# Shaping a nanobody against a FaeA/PapI family regulator

The target is a FaeA/PapI family transcriptional regulator from Enterobacterales. Its binding site combines helical surfaces with neighbouring loops, and the binder is a 115-residue nanobody.

Target sequence: MEGCNKGKQDNYSVIIDVIKYKFYCGEQWVSTRQIADAANMTIYQARQYLMSLSDAGVVIRAGGGKGGKVRWSLNY

Starting nanobody: EVQLVESGGGLVQTGDSLRLSCAASGSISDADFMAWFRQAPGKQRELVARVNKDGSTDYADFAKVRFTISRDTAKQTVYLQMSSLRPEDTAVYYCAVFLGVKAYWGQGTQVTVSS

A model of the two together, with the target as the first chain:
């Protein structure tokens, strides 16, 4: 682990960091599965945190209509 | 259950400073993160700043230079120090605490910046 602060990172910060990293790599929209895998959590856990972030306006939820997959981006 | 009450808002002039306070009725020591949001009339609510569980902070681009978030867990309080205020900072400012998958919100405090 680089950049050692002593504390453990909360799950919200892990998720936000994943989305930021994917954006840096050229992926504006990230699926729930991609986030869950990268953050080492279940899809159910990731969805719960992402819904809370979306309700707060931290992330934008897109897709899910017309049979599309739900995707996430930061609310810049 | 956590109850939050914001204070410190008001009418100020361009260039002024304000300090917002958010007092919690329950313990916030276990919070995953604490944050300030704002919502201007006709706009969506947006993140201003957050302080994470590990003590690190993140800011929206518009806030990075002019605003500082901090917390005092002994006083159960989260602060937002705002400086060099501009008319576009006019909004209702909300405090939030994220604990597990739940978010707890205050009623908001109005900040109005006149030119």
């Amino acid at each position: 682990m680089e950049g050692c602060n002593k504390g453990k990172q909360d799950n919200y910060s892990v998720i936000i960091d994943v989305i930021k990293y994917k954006f840096y790599c050229g992926e504006q929209w990230v699926s729930t599965r991609q986030i869950a895998d990268a953050a080492n959590m279940t899809i159910y856990q990731a969805r719960q945190y992402l819904m809370s972030l979306s309700d707060a306006g931290v992330v934008i939820r897109a897709g899910g209509g017309k049979g599309g997959k739900v995707r996430w981006s930061l609310n810049y | 259950e956590v109850q939050l009450v914001e204070s410190g808002g008001g009418l100020v002039q361009t260039g002024d400073s304000l300090r917002l306070s958010c007092a919690a009725s329950g313990s916030i020591s276990d919070a995953d993160f604490m944050a300030w949001f704002r919502q201007a009339p006709g706009k969506q609510r947006e993140l201003v700043a957050r302080v994470n569980k590990d003590g690190s902070t993140d800011y929206a681009d518009f806030a990075k230079v002019r605003f500082t978030i901090s917390r005092d867990t002994a006083k159960q309080t989260v602060y937002l120090q705002m400086s060099s205020l501009r008319p576009e900072d006019t909004a209702v400012y909300y405090c939030a605490v994220f604990l597990g998958v739940k978010a707890y919100w205050g009623q908001g405090t109005q900040v109005t910046v006149s030119s």

Numbering is sequential along each chain and follows no antibody scheme. All structures and changes in binding are computed, not measured. Each round makes replacements in the incumbent, the best design so far, and is compared with it.

## Round 1

The binder's CDR3 Val101 packs against target Gln48 and Tyr49 and forms a backbone hydrogen bond with Ser52, which binder Ala103 grazes. Does V101I with A103P improve binding?

Result: No, a large regression is predicted, with no reliable binding pose. Proline restricts the backbone and lacks an amide hydrogen, so it may distort CDR3.

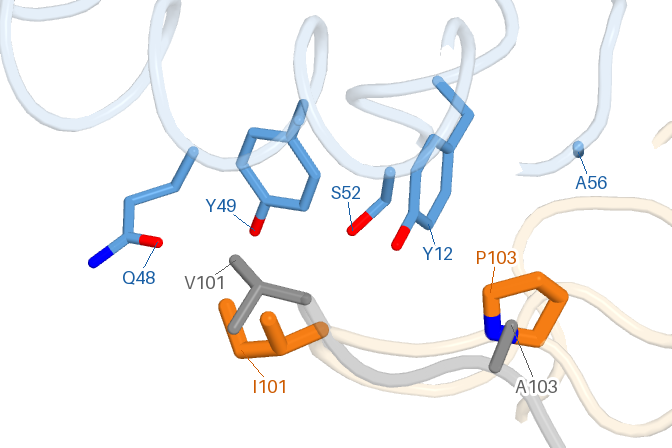
V101I and A103P with target Gln48, Tyr49 and Ser52, showing old side chains in gray, new ones in orange and target residues in blue. Only one of the repeated predictions is pictured each time, with dashes for its possible hydrogen bonds; the text goes by what most predictions agree on, which may be fewer bonds.

## Round 2

The binder's CDR1 Asp32 rests against target Asp10 and Tyr12, while binder Lys102, next to Val101, brushes target Tyr12 and Ser52. Which binds more tightly, the D32N, V101L, K102R variant or the incumbent?

Result: The incumbent is predicted to, by far. The variant cannot be placed reliably. The replacements look conservative, but lost charge at 32 or altered shape at 101 could matter.

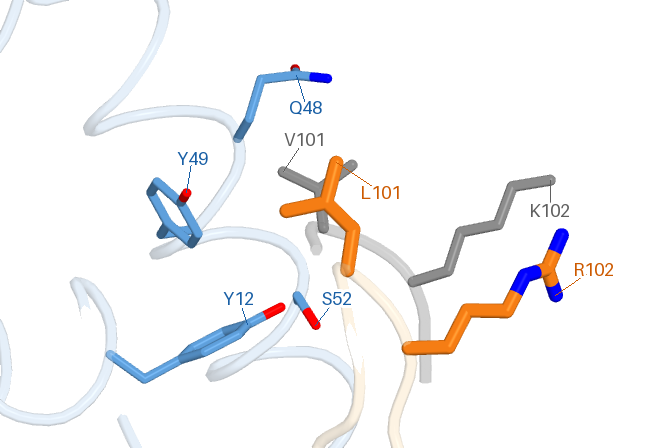
V101L and K102R with target Tyr12, Gln48, Tyr49 and Ser52.

## Round 3

The binder's CDR1 Met34 has no lasting target contact. Its CDR2 Lys53 packs against target Asp10 and shares a backbone hydrogen bond with it. Is M34T with K53R an improvement or a regression?

Result: A predicted improvement, and both replacements carry forward. Binder Arg53 keeps the packing, though the hydrogen bond is absent here, and Thr34 makes no steady contact. Arginine's broad, positive tip may suit the aspartate, but the contacts do not explain the gain.

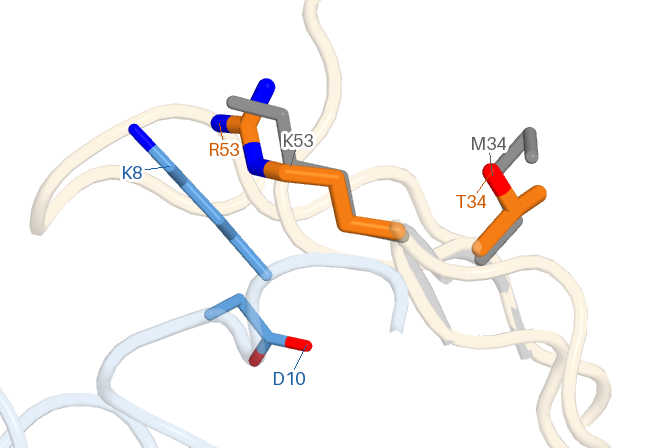
K53R and M34T with target Lys8 and Asp10.

## Round 4

The binder's CDR1 Phe33 packs against target Tyr12 and Leu53, and its CDR2 Asn52 hydrogen-bonds to target Ser13. Suppose F33M and N52K are introduced: what happens to binding?

Result: It is predicted to improve, and both join the incumbent. Binder Met33 keeps only the Tyr12 contact, and Lys52 just grazes target Asp10 and Ser13. Binder Arg50 also no longer lies near the like-charged target Lys20, so reduced repulsion may outweigh the lost contacts.

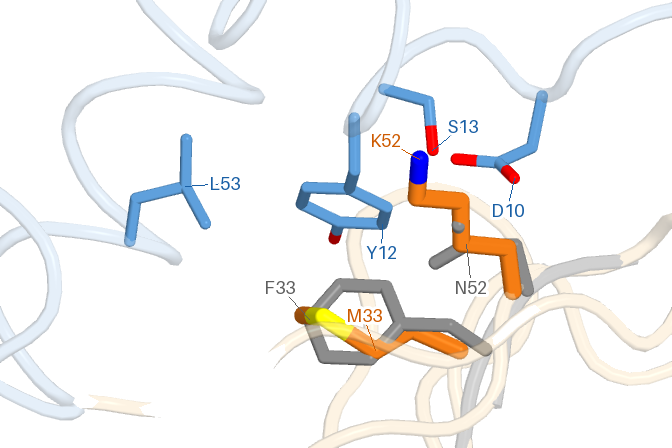
F33M and N52K with target Asp10, Tyr12, Ser13 and Leu53.

## Round 5

The binder's CDR2 Arg50 hydrogen-bonds to target Ser13. Binder Arg53 now shows the backbone bond to target Asp10 again, and Val101 still lies against target Gln48 and Tyr49. Should we expect R50F, R53H and V101G to boost binding?

Result: No, expect a steep decline, with no dependable pose. Phenylalanine's side chain cannot replace the Ser13 hydrogen bond, and glycine has no side chain to pack, so either loss could contribute.

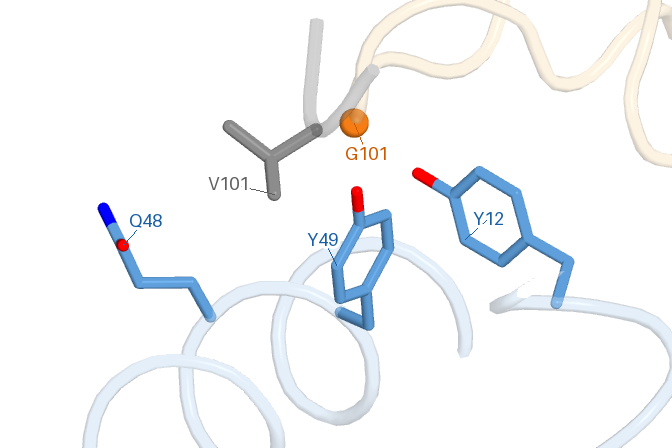
V101G with target Tyr12, Gln48 and Tyr49.

## Round 6

Target Tyr12 meets binder Asp32 and hydrogen-bonds with the backbone of CDR3 Gly100, while target Ser13 bonds to binder Arg50. Are D32Q, R50N and G100R together favourable for binding?

Result: No, they are predicted to be strongly unfavourable, and the binder's placement becomes uncertain. Arginine may crowd the close approach that glycine allows, and asparagine may fall short of Ser13.

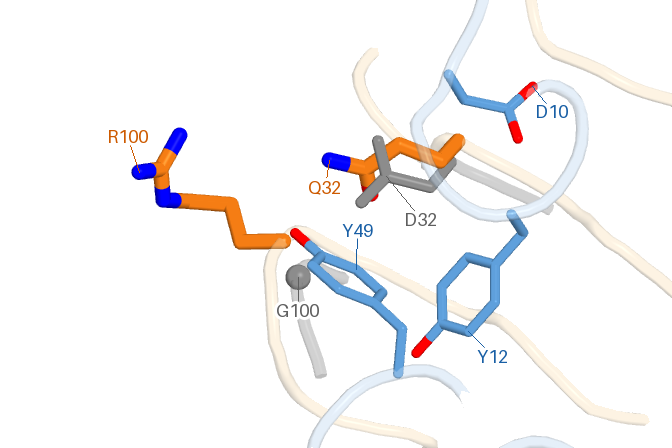
D32Q and G100R, overlaid on the incumbent's pose, with target Asp10, Tyr12 and Tyr49.

## Round 7

The binder's CDR2 Tyr59 makes no persistent target contact, whereas its Arg50 bonds to target Ser13. Does R50K with Y59N represent an improvement?

Result: No, the prediction is a major regression without a credible pose. Lysine keeps the charge, so arginine's reach and hydrogen-bonding geometry may matter. Losing Tyr59 could also unsettle the nanobody itself.

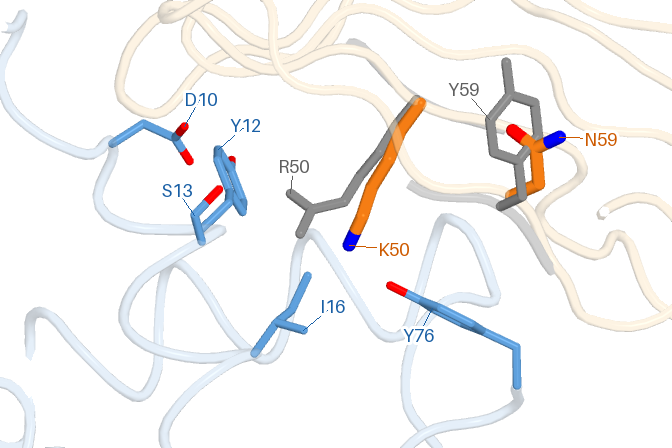
R50K and Y59N, overlaid on the incumbent's pose, with target Asp10, Tyr12, Ser13 and Ile16.

## Round 8

Binder Arg50 engages target Ser13, and binder Val101 engages target Gln48, Tyr49 and Ser52. Compare the R50Q, V101Y variant with the incumbent: which binds more tightly?

Result: The incumbent, by a wide predicted margin. No convincing complex emerges. Glutamine is shorter than arginine, and tyrosine may be too bulky for valine's place against the helix.

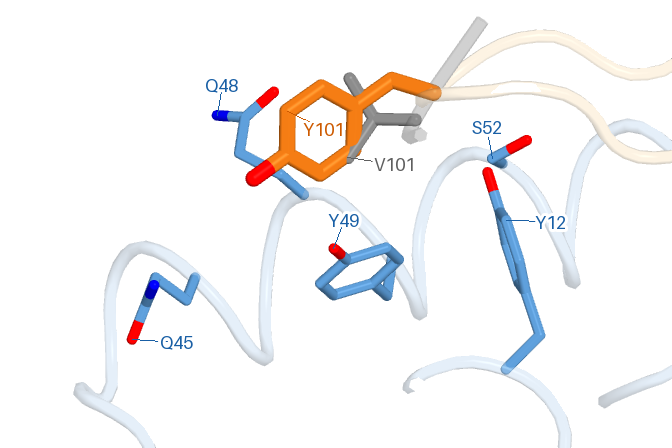
V101Y with target Tyr12, Gln48, Tyr49 and Ser52.

## Round 9

Binder Lys52 only skims target Asp10 and Ser13, while binder Val101 packs against target Gln48 and Tyr49. Is K52R with V101L an improvement or a regression?

Result: A large predicted regression, leaving the pose unresolved. Leucine, shared with round 2, branches farther from the backbone than valine and may fit poorly, though K52R cannot be cleared.

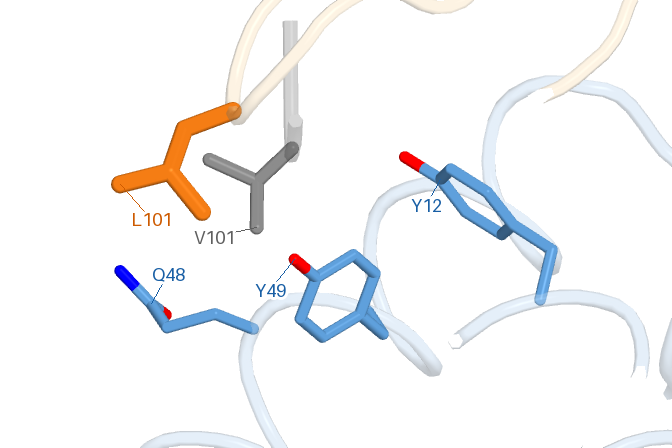
V101L, overlaid on the incumbent's pose, with target Tyr12, Gln48 and Tyr49.

## Round 10

In CDR3, binder Lys102 lightly touches target Tyr12, and binder Ala103 lightly touches target Ser52. What would K102M and A103S do to binding?

Result: They are predicted to weaken it greatly. The same faint contacts remain, so these do not explain the drop. Lost positive charge or changed loop preferences are possible causes.

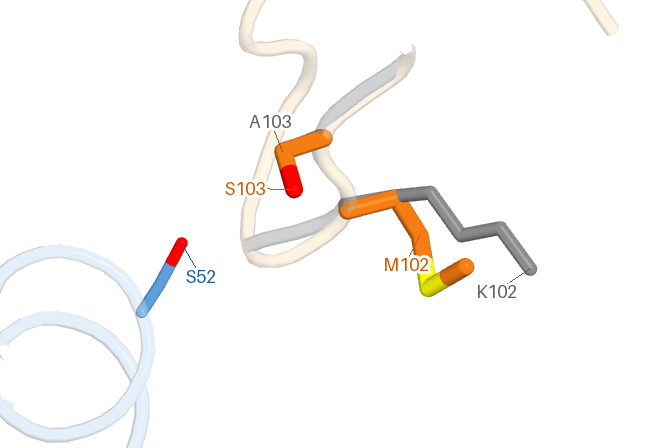
K102M and A103S with target Ser52.

## Round 11

In CDR2, binder Arg50 bonds to target Ser13, and binder Arg53 packs and bonds with target Asp10. Should we expect a boost from R50Q and R53I?

Result: No, expect a sharp decline, and the modelled placement is unreliable. R50Q recurs from round 8 with a different partner, adding to the suspicion that position 50 needs arginine.

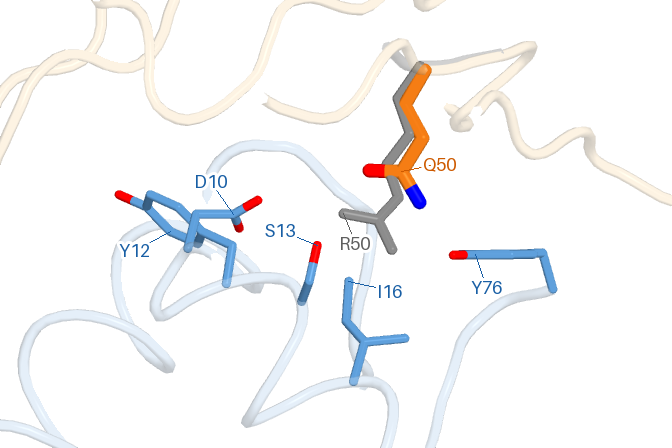
R50Q, overlaid on the incumbent's pose, with target Asp10, Tyr12, Ser13 and Ile16.

## Round 12

Binder Asp32 sits against target Asp10 and Tyr12, and the binder's CDR2 Asp58 forms a salt bridge with target Lys20. Is D32L with D58Y a favourable change?

Result: No, it is predicted to be very unfavourable, with no trustworthy pose. Tyrosine cannot supply the negative charge that pairs with Lys20, and leucine may be ill suited beside Asp10.

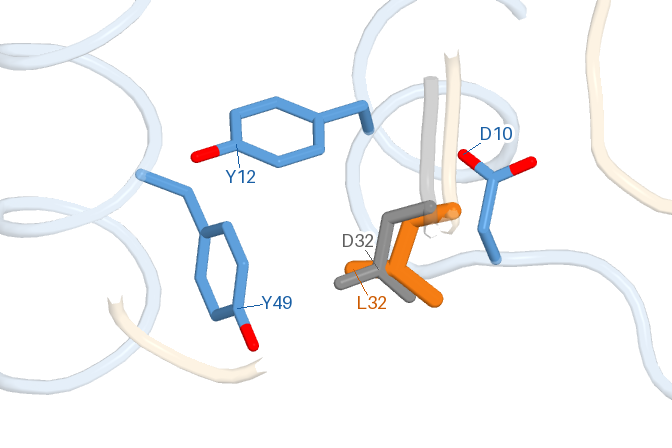
D32L, overlaid on the incumbent's pose, with target Asp10, Tyr12 and Tyr49.

## Round 13

Binder Met33 packs against target Tyr12, which also bonds with the backbone of binder Gly100. Does M33R with G100A improve binding?

Result: No, predicted binding falls steeply, and no firm pose is found. Arginine puts charge into a nonpolar contact, and even alanine's methyl group may crowd position 100.

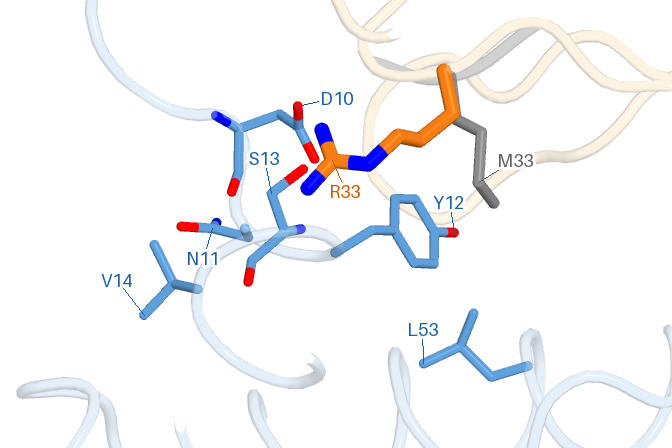
M33R, overlaid on the incumbent's pose, with target Asp10, Tyr12, Ser13 and Leu53.

## Round 14

Binder Tyr59 has no steady target contact, while binder Val101 packs against target Gln48 and Tyr49 and bonds through its backbone to Ser52. Which binds more tightly, the Y59F, V101L variant or the incumbent?

Result: The incumbent is predicted to bind far more tightly. Binder Leu101 keeps the packing but loses the Ser52 bond, and Phe59 still makes no steady contact. Leucine's shape may displace the backbone, which would also fit rounds 2 and 9.

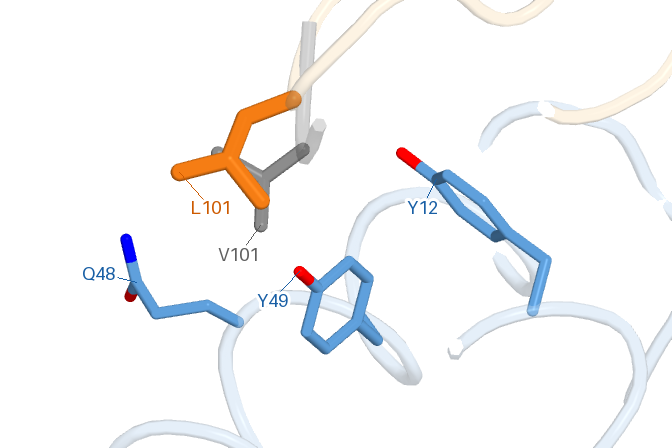
V101L with target Tyr12, Gln48 and Tyr49.

## Round 15

Binder Asp32 contacts target Asp10 and Tyr12, and binder Val101 contacts target Gln48, Tyr49 and Ser52. Is D32I with V101A an improvement or a regression?

Result: A severe predicted regression, with the binder's position in doubt. Alanine probably offers too little packing surface, while isoleucine puts a greasy group beside the target's aspartate.

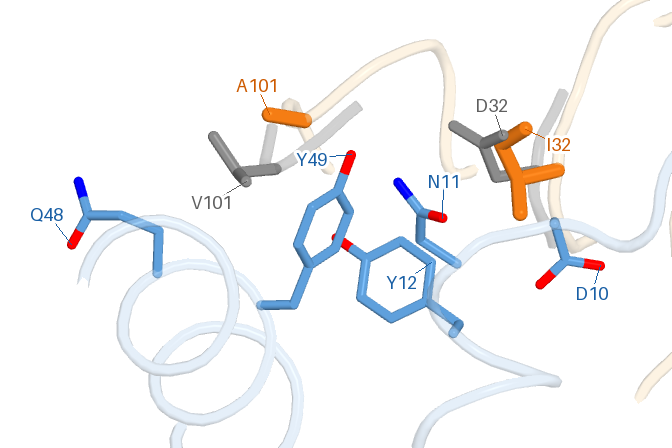
V101A and D32I, overlaid on the incumbent's pose, with target Asp10, Tyr12, Gln48 and Tyr49.

## Round 16

Binder Arg53 engages target Asp10, binder Gly100 bonds to target Tyr12, and binder Tyr59 holds no steady contact. Suppose R53N, Y59D and G100I are introduced: what happens to binding?

Result: It is predicted to weaken markedly, with no settled pose. As in rounds 6 and 13, a side chain at 100 may obstruct the approach to Tyr12, although the other replacements could contribute.

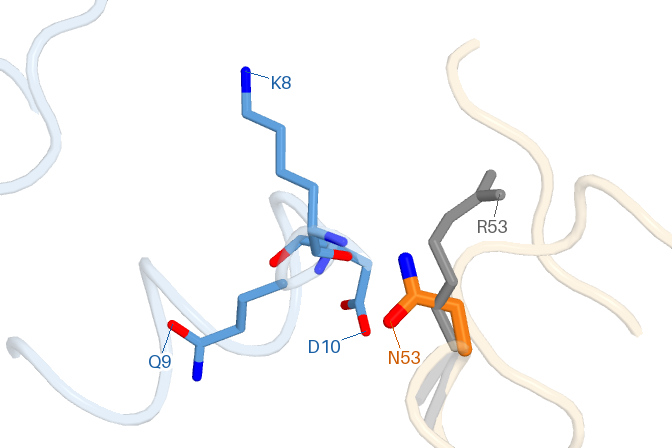
R53N, overlaid on the incumbent's pose, with target Lys8, Gln9 and Asp10.

## Round 17

Binder Arg53 meets target Asp10, and binder Val101 meets target Gln48, Tyr49 and Ser52. The binder's CDR3 Leu99 has no lasting contact. Should we expect R53Y, L99K and V101I to boost binding?

Result: Yes, a boost is predicted, and all three carry forward. Binder Tyr53 keeps the Asp10 packing and backbone bond and adds packing against target Lys8, plausibly because an aromatic ring suits lysine's long chain. Binder Lys99 makes no steady contact.

Binder Ile101 preserves valine's contacts, including the Ser52 bond, perhaps because both branch at the beta carbon. This points to proline as the likelier problem in round 1, but no single replacement can be credited here.

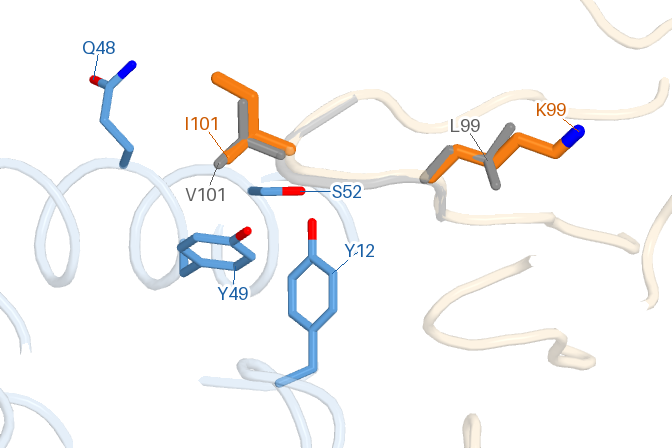
V101I and L99K with target Tyr12, Gln48, Tyr49 and Ser52.

## Round 18

Binder Arg50 bonds to target Ser13, and binder Tyr53 lies against target Lys8 and Asp10. Is R50G with Y53V favourable for binding?

Result: No, it is predicted to be highly unfavourable, and no clear pose remains. Glycine removes the hydrogen-bonding side chain, and valine is probably too short to cover the target's loop.

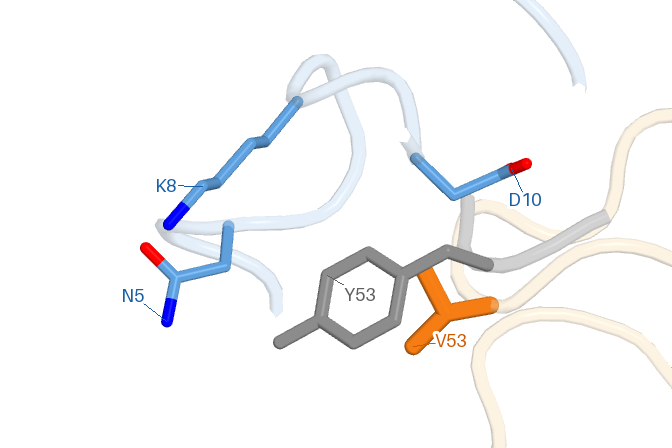
Y53V, overlaid on the incumbent's pose, with target Asn5, Lys8 and Asp10.

## Round 19

The binder's CDR2 Asp54 now packs against target Lys6, and its Arg50 still bonds to target Ser13. Does R50G with D54E represent an improvement?

Result: No, a large regression is predicted, without a reliable pose. D54E keeps its charge and only lengthens the side chain, making the loss of Arg50 the likelier cause.

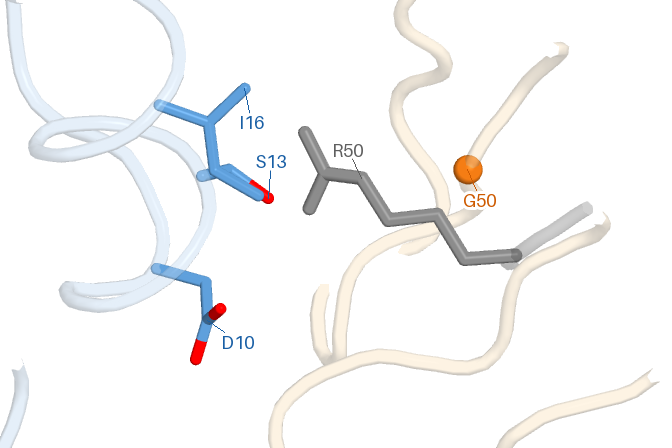
R50G with target Asp10, Ser13 and Ile16.

## What this target wants

The best design comes from round 17 and carries F33M, M34T, N52K, K53Y, L99K and V101I relative to the start. It is predicted to bind far better than the starting nanobody, through a confidently modelled interface.

Final nanobody: EVQLVESGGGLVQTGDSLRLSCAASGSISDADMTAWFRQAPGKQRELVARVKYDGSTDYADFAKVRFTISRDTAKQTVYLQMSSLRPEDTAVYYCAVFKGIKAYWGQGTQVTVSS

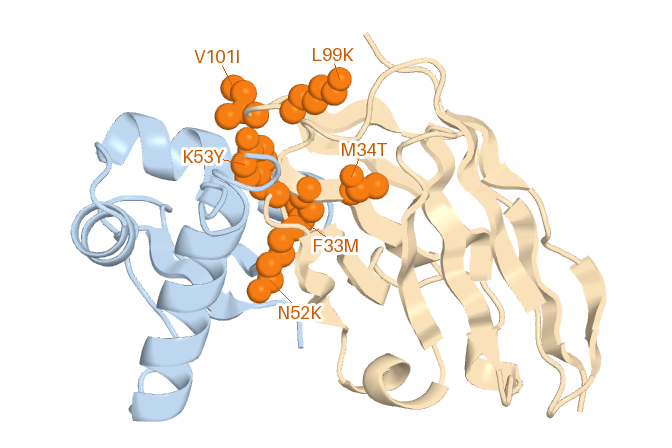
The final complex, with the target pale blue, the binder pale orange and side chains that differ from the start as orange spheres.

The predictions favor surrounding target Tyr12 with binder Asp32, nonpolar Met33, aromatic Phe98 and a glycine at 100, whose backbone bonds to it. At binder position 101, they favor beta-branched valine or isoleucine, which packs against target Gln48 and Tyr49 while preserving the backbone bond to Ser52.

In CDR2, they favor keeping Arg50 for target Ser13, acidic Asp58 for target Lys20 and Asp54 beside target Lys6. Position 53 does best with a large side chain against target Asp10, and tyrosine also reaches Lys8.

The binder's framework contributes too. Phe37 and Trp105 join Phe98 against target Ala56, Phe37 also meets target Val58, and Arg45 bonds to the backbone of target Asp55 and Ala56. None of these binder residues is varied, so their importance is inferred from contacts alone.

The predictions discourage replacing binder Asp32, Arg50, Asp58 or Gly100, placing charge at 33, or using leucine, tyrosine or a tiny residue at 101. Changes at 59, 102 and 103 also accompany large predicted losses despite little target contact. Because every round combines replacements, these lessons rest on patterns rather than isolated effects.